Target, immunity protein Imm1 from Rhodobacterales: MQVTINGEPHSLTGVKEAERLLAQIEQTDDLEIWASEGDGSSLCALFNRHRGWLMFLRFEGDAGFSSRNPLKEESEGPEEIFVLSNGQVDSYPSSWTMERKIVFDAFLEFVTSGRRPANVDWHDDT

Starting binder, a nanobody numbered sequentially along its chain: QVQLVETGGGLVQPGGSLRLSCTASGFTGGFHLATWYRQAPGKQRELVAVINTPAGATNYTDSVRGRFTISRDNTKNMVYLQMNSLKPEDTAVYYCNVNSRDSWGQGTQVTVSS

The site combines a hydrophobic strand surface (target Trp34, Trp53, Met55, Tyr92) with acidic loop residues (target Glu60, Glu79, Asp125). The binder's CDR1 hydrogen-bonds along target Gln88 to Asp90, CDR2 meets target Trp34 and the Glu60 loop, and CDR3 reaches target Glu79 and Asp125. All structures and binding effects here are computed, not measured.

## Trial 1

The P54L/S100A variant shows greatly improved predicted binding. In CDR2, Pro54 touches only target Trp34, whereas Leu54 also reaches target Glu32, Cys44, Leu46, Trp53, Met55 and Leu84. In CDR3, Ala100 stays against target Asp125 without serine's hydrogen bond. Filling the largely hydrophobic pocket probably drives the gain, though neither mutation is tested alone. This becomes the incumbent.

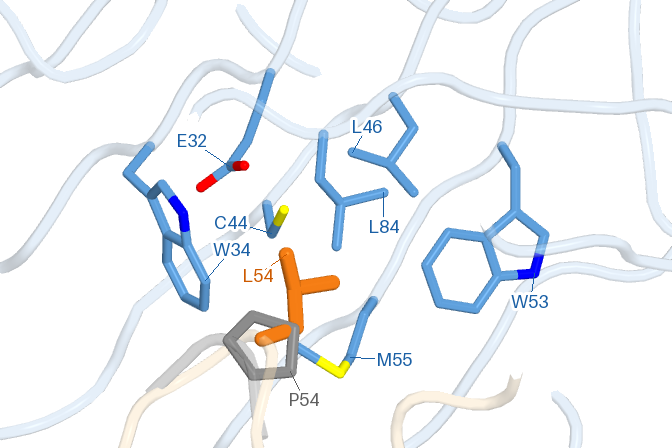
P54L (old side chain gray, new orange) among target residues in blue, including Trp34, Leu46, Trp53 and Leu84. Throughout, dashed lines are the polar contacts of just the one model drawn; a bond that most other predictions lack is treated as absent in the text.

## Trial 2

N52I/N59L yields a binder predicted to grip far less firmly than the incumbent. The CDR2 asparagines lie against target Met55 and Gly61, respectively. Their greasy replacements give no reliable pose, so the cause is uncertain.

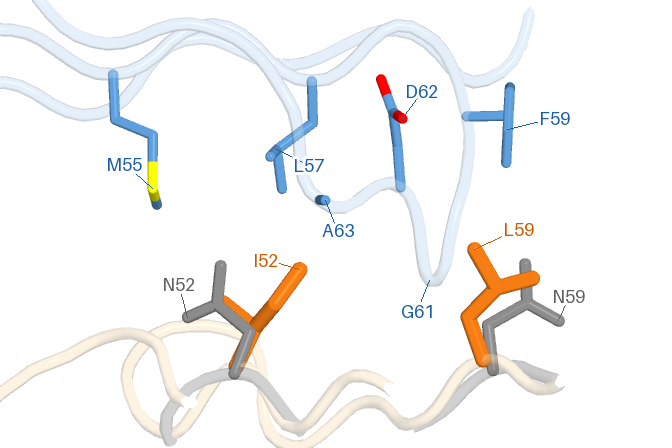
N52I/N59L near target Met55, Leu57 and Gly61.

## Trial 3

Should A55R/R101G be adopted, the target is expected to be held more weakly. Arg55 keeps alanine's contact with target Trp34. Glycine, however, gives up Arg101's salt bridge to target Glu79 and its packing against target Pro93 and Trp96, the likelier cost.

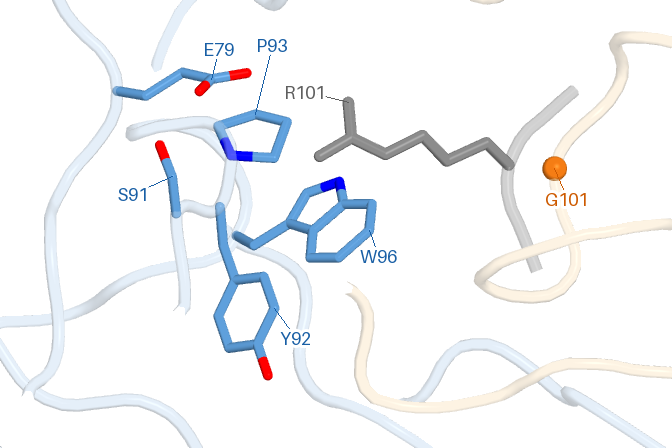
R101G beside target Glu79, Pro93 and Trp96.

## Trial 4

The H32F/N52F/T58Y variant shows sharply reduced predicted binding. In CDR1, His32 nestles against target Trp53, Met55 and Tyr92, hydrogen-bonding to the last, which phenylalanine cannot do. Asn52 meets target Met55, and Thr58 grazes target Gly61. The triple aromatic variant cannot be placed dependably, leaving the blame unassigned.

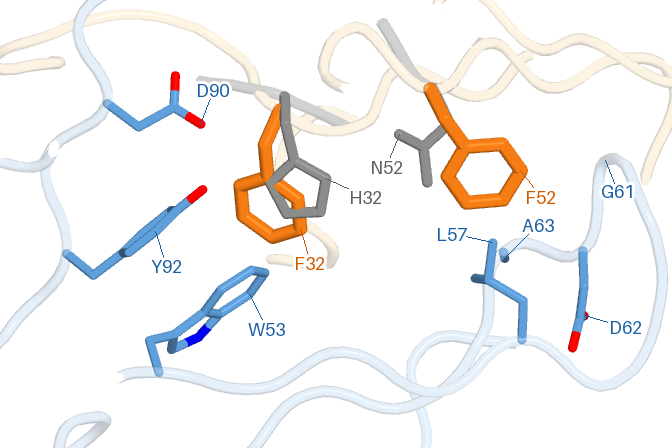
H32F/N52F near target Trp53, Leu57 and Tyr92.

## Trial 5

L33F/N59T yields a much looser modelled grip. Phe33 keeps leucine's contact with target Ala63 and adds target Asp125, while Thr59 trades packing against target Gly61 for a hydrogen bond to its backbone. These contacts do not explain the drop.

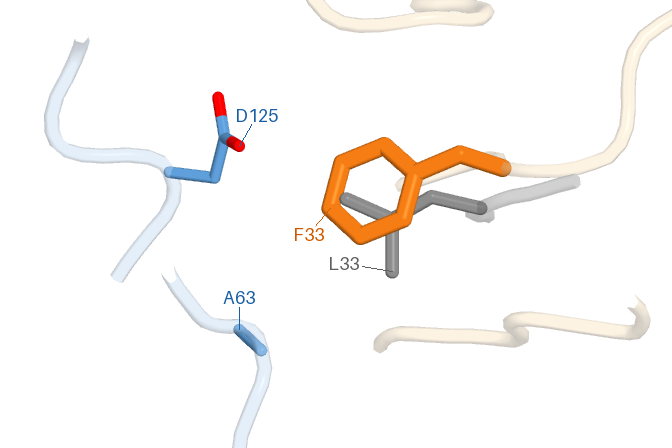
L33F beside target Ala63 and Asp125.

## Trial 6

With N52D/N59E/R101D, the predicted hold is far weaker, and no trustworthy pose emerges. Three acids now face an acidic site, one replacing the arginine paired with target Glu79, so repulsion is a plausible cause.

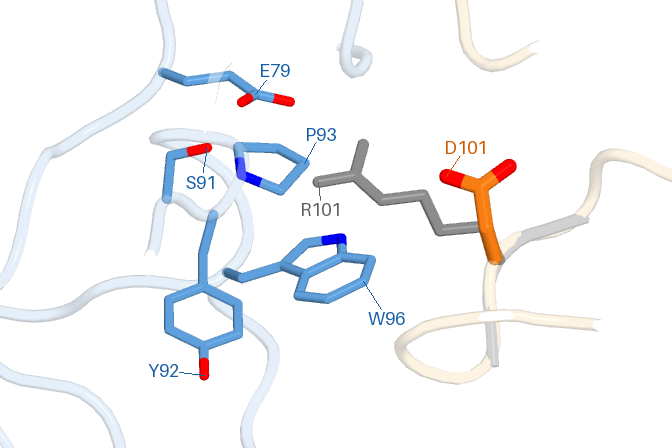
R101D, laid onto the incumbent's pose, near target Glu79 and Trp96.

## Trial 7

The L54R/N99W variant shows greatly reduced computed binding. Arg54 forms a salt bridge with target Asp90 but loses leucine's contacts with target Glu32, Cys44 and Trp53. In CDR3, Asn99 rests against target Trp96, and tryptophan adds target Glu79, Ser91 and Pro93. The additions apparently cannot offset a charge in the pocket and lost CDR1 contacts.

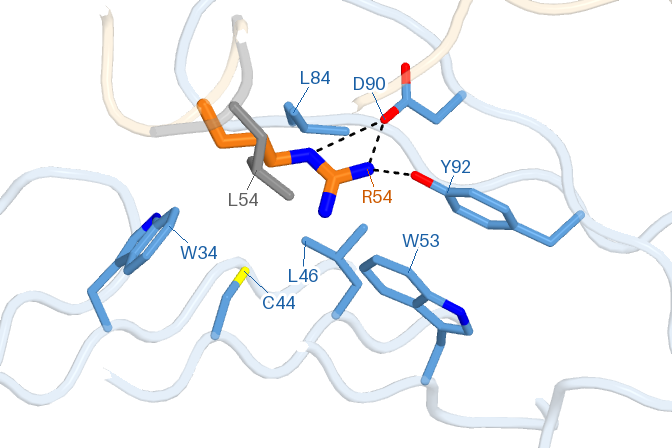
L54R among target Trp34, Leu46, Leu84 and Asp90.

## Trial 8

H32Y/N99V yields a binder predicted to grip about as firmly as the incumbent. Tyr32 keeps histidine's packing partners without the hydrogen bond to target Tyr92, suggesting that bond is dispensable. Val99 still meets target Trp96. The incumbent stays.

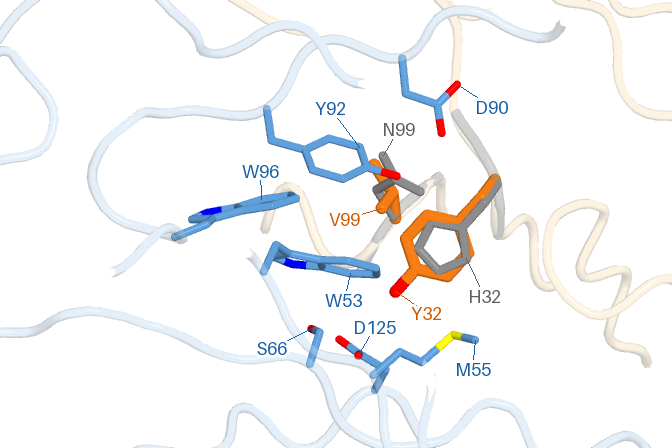
H32Y/N99V near target Trp53, Met55, Tyr92 and Trp96.

## Trial 9

Should A55F/N99F be adopted, the modelled hold will be much weaker. Large rings replace Ala55, next to target Trp34, and Asn99, next to target Trp96. Crowding is possible, but the pose is too uncertain to tell.

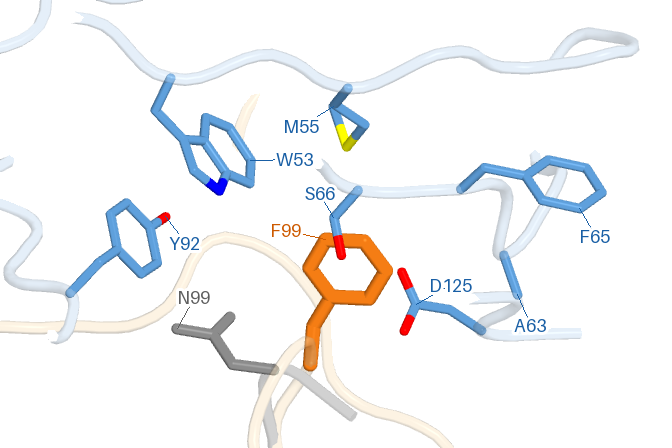
N99F with target Trp53, Met55 and Tyr92.

## Trial 10

The L33T/L54F variant shows far poorer predicted binding, with no settled pose. Threonine shortens the side chain facing target Ala63, and phenylalanine may be too broad and rigid for the pocket that Leu54 fills.

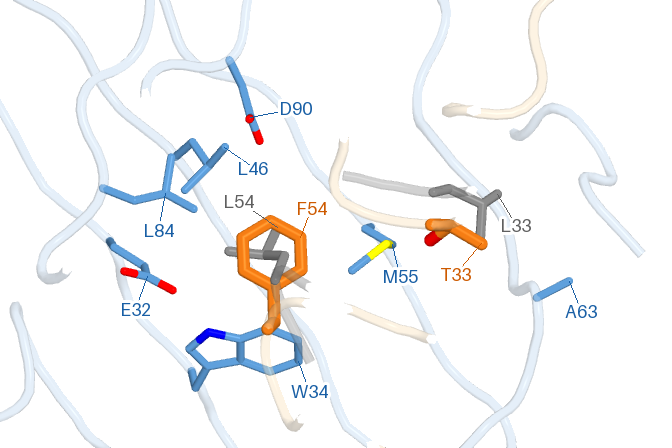
L33T/L54F near target Trp34, Leu46, Ala63 and Leu84.

## Trial 11

H32I/N99F/R101K yields a far weaker computed grip. It removes the ring facing target Trp53, adds bulk near target Trp96 and shortens the cation paired with target Glu79. Without a credible pose, these effects cannot be separated.

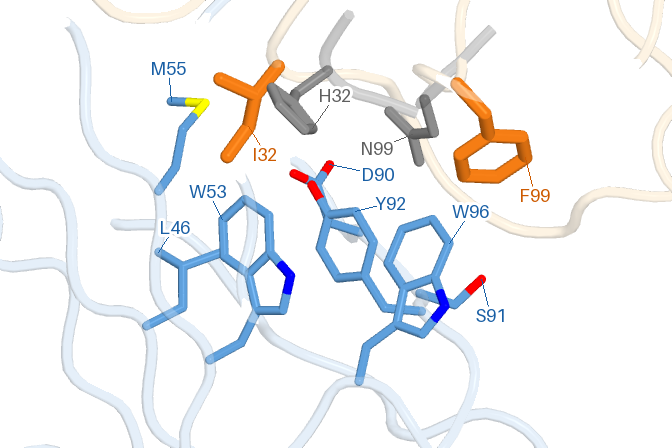
H32I/N99F near target Trp53, Tyr92 and Trp96.

## Trial 12

With H32R/L54P/A57S, the target is expected to be held much more weakly. Arg32 gains a salt bridge to target Glu32 but leaves target Met55 and Tyr92. Pro54 again touches only target Trp34, and Ser57 firms up alanine's faint contact with target Glu60. Lost hydrophobic packing probably dominates.

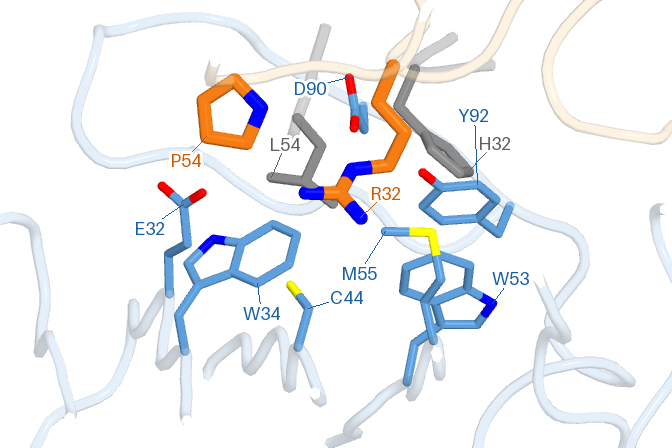
H32R/L54P near target Glu32, Trp34 and Trp53.

## Trial 13

The F31M/A57V variant shows greatly reduced predicted binding. Phe31's backbone hydrogen-bonds to target Asp90, while Met31 makes no lasting contact. Val57 presses closer than alanine to target Glu60 and Gly61, apparently without making up for the loosened CDR1.

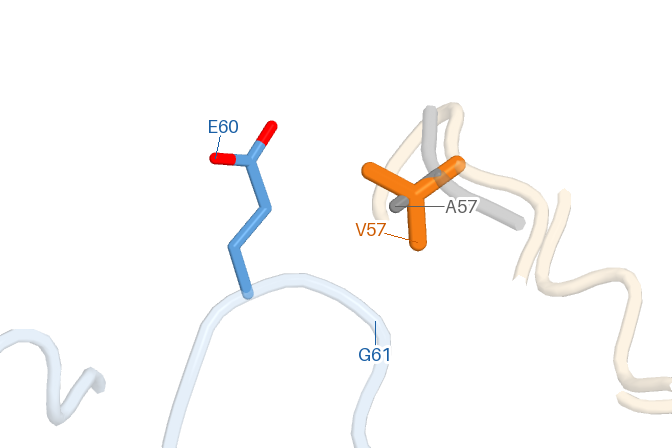
A57V beside target Glu60 and Gly61.

## Trial 14

A55I/N59L yields a binder predicted to grip far less firmly. Branched hydrophobic side chains replace those facing target Trp34 and Gly61, and no convincing pose results. N59L recurs from trial 2, making it a suspect, though it is never isolated.

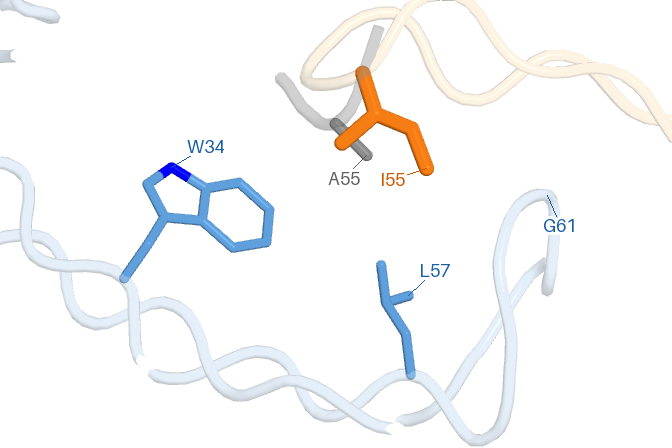
A55I near target Trp34, Leu57 and Gly61.

## Trial 15

Should F31W/N99L be adopted, the modelled hold will be about equally tight. Trp31 only brushes target Gln88 and Asp90, while Leu99 adds target Tyr92 to its contact with target Trp96. Binder Arg101 loses its salt bridge. Gains and losses may cancel, and the incumbent stays.

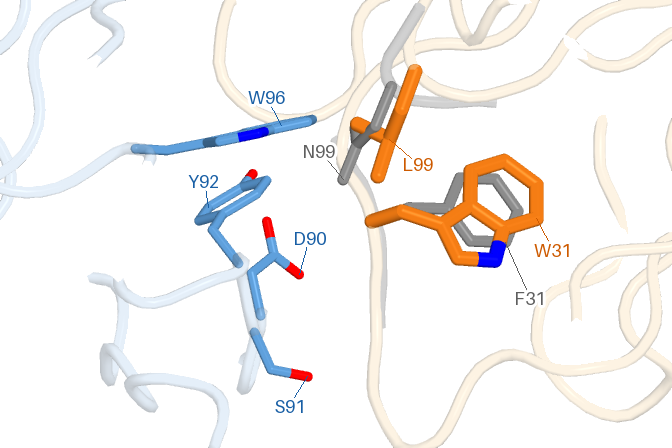
F31W/N99L near target Asp90, Tyr92 and Trp96.

## Trial 16

The H32T/L54K variant shows sharply reduced predicted binding and cannot be positioned reliably. Losing the ring against target Trp53 and putting a charge into Leu54's pocket could both contribute.

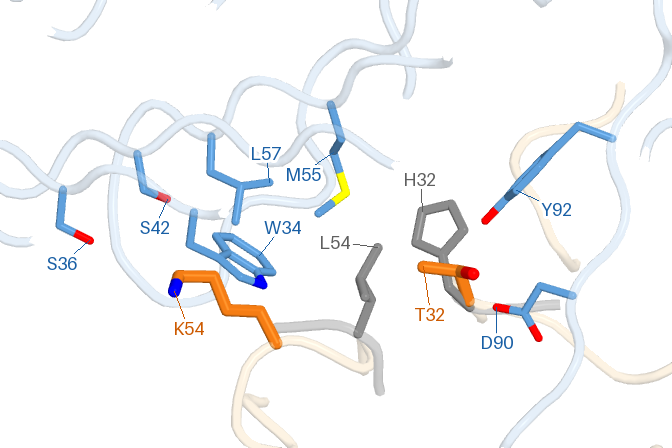
H32T/L54K, laid onto the incumbent's pose, near target Trp34, Met55 and Tyr92.

## Trial 17

H32Y/A57S/N99G yields a binder predicted to grip more firmly. Tyr32 retains the packing against target Trp53, Met55 and Tyr92, while Ser57 and Gly99 merely skim target Gly61 and Trp96. Elsewhere, binder Thr28 gains a hydrogen bond to target Ser91, Leu33 shifts from target Ala63 to Asp125, and framework Leu47 reaches target Thr126. Since H32Y/N99V changes little, Gly99 or Ser57 may allow a better seating. All three mutations enter the new incumbent.

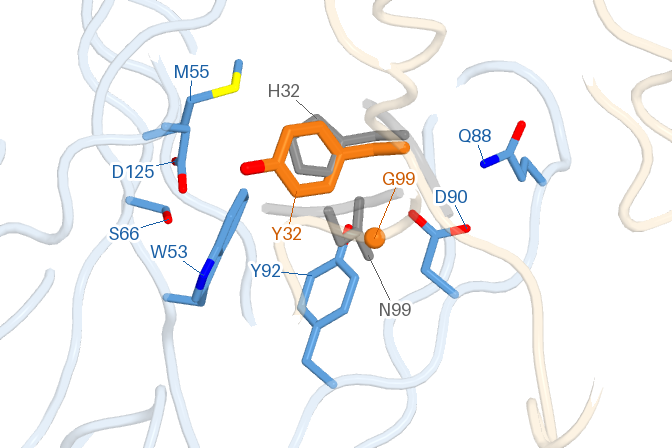
H32Y/N99G near target Trp53, Met55 and Tyr92.

## Trial 18

With N52S/L54I, the predicted hold is far weaker. Ser52, like asparagine, makes only glancing contact. Ile54 keeps target Trp34, Met55 and Leu84 but loses target Glu32, Cys44, Leu46 and Trp53. Branching nearer the backbone probably limits its reach, so shape seems to matter alongside hydrophobicity.

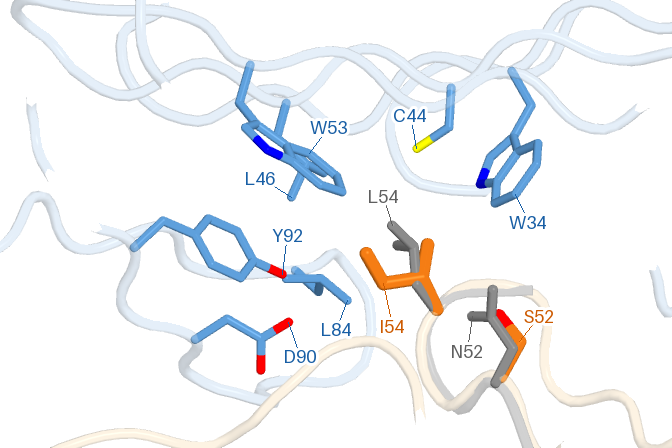
N52S/L54I with target Trp34, Cys44, Leu46 and Trp53.

## What the target wants

The best design comes from trial 17, carries H32Y/P54L/A57S/N99G/S100A, and is predicted to bind far better than the start.

Final binder: QVQLVETGGGLVQPGGSLRLSCTASGFTGGFYLATWYRQAPGKQRELVAVINTLAGSTNYTDSVRGRFTISRDNTKNMVYLQMNSLKPEDTAVYYCNVGARDSWGQGTQVTVSS

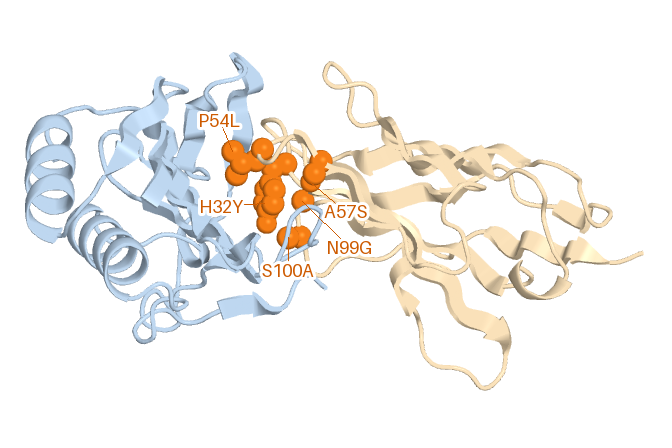
The final complex, with the target pale blue, the binder pale orange and side chains differing from the start as orange spheres.

The predictions favor leucine at binder position 54, filling the pocket around target Trp34, Leu46, Trp53 and Leu84, and tyrosine or histidine at 32, against target Trp53, Met55 and Tyr92. Backbone hydrogen bonds from binder Gly30 and Phe31 secure the target strand from Gln88 to Ser91. Arginine suits binder position 101, pairing with target Glu79 and lying against target Pro93 and Trp96. Binder position 99 accepts glycine, asparagine or an aliphatic side chain.

They disfavor charge or a different shape at binder position 54, aromatics at 99, bulk at 55, added acids, and replacing binder Leu33, Asn52 or Asn59. Every trial combines mutations, so these preferences remain inferences.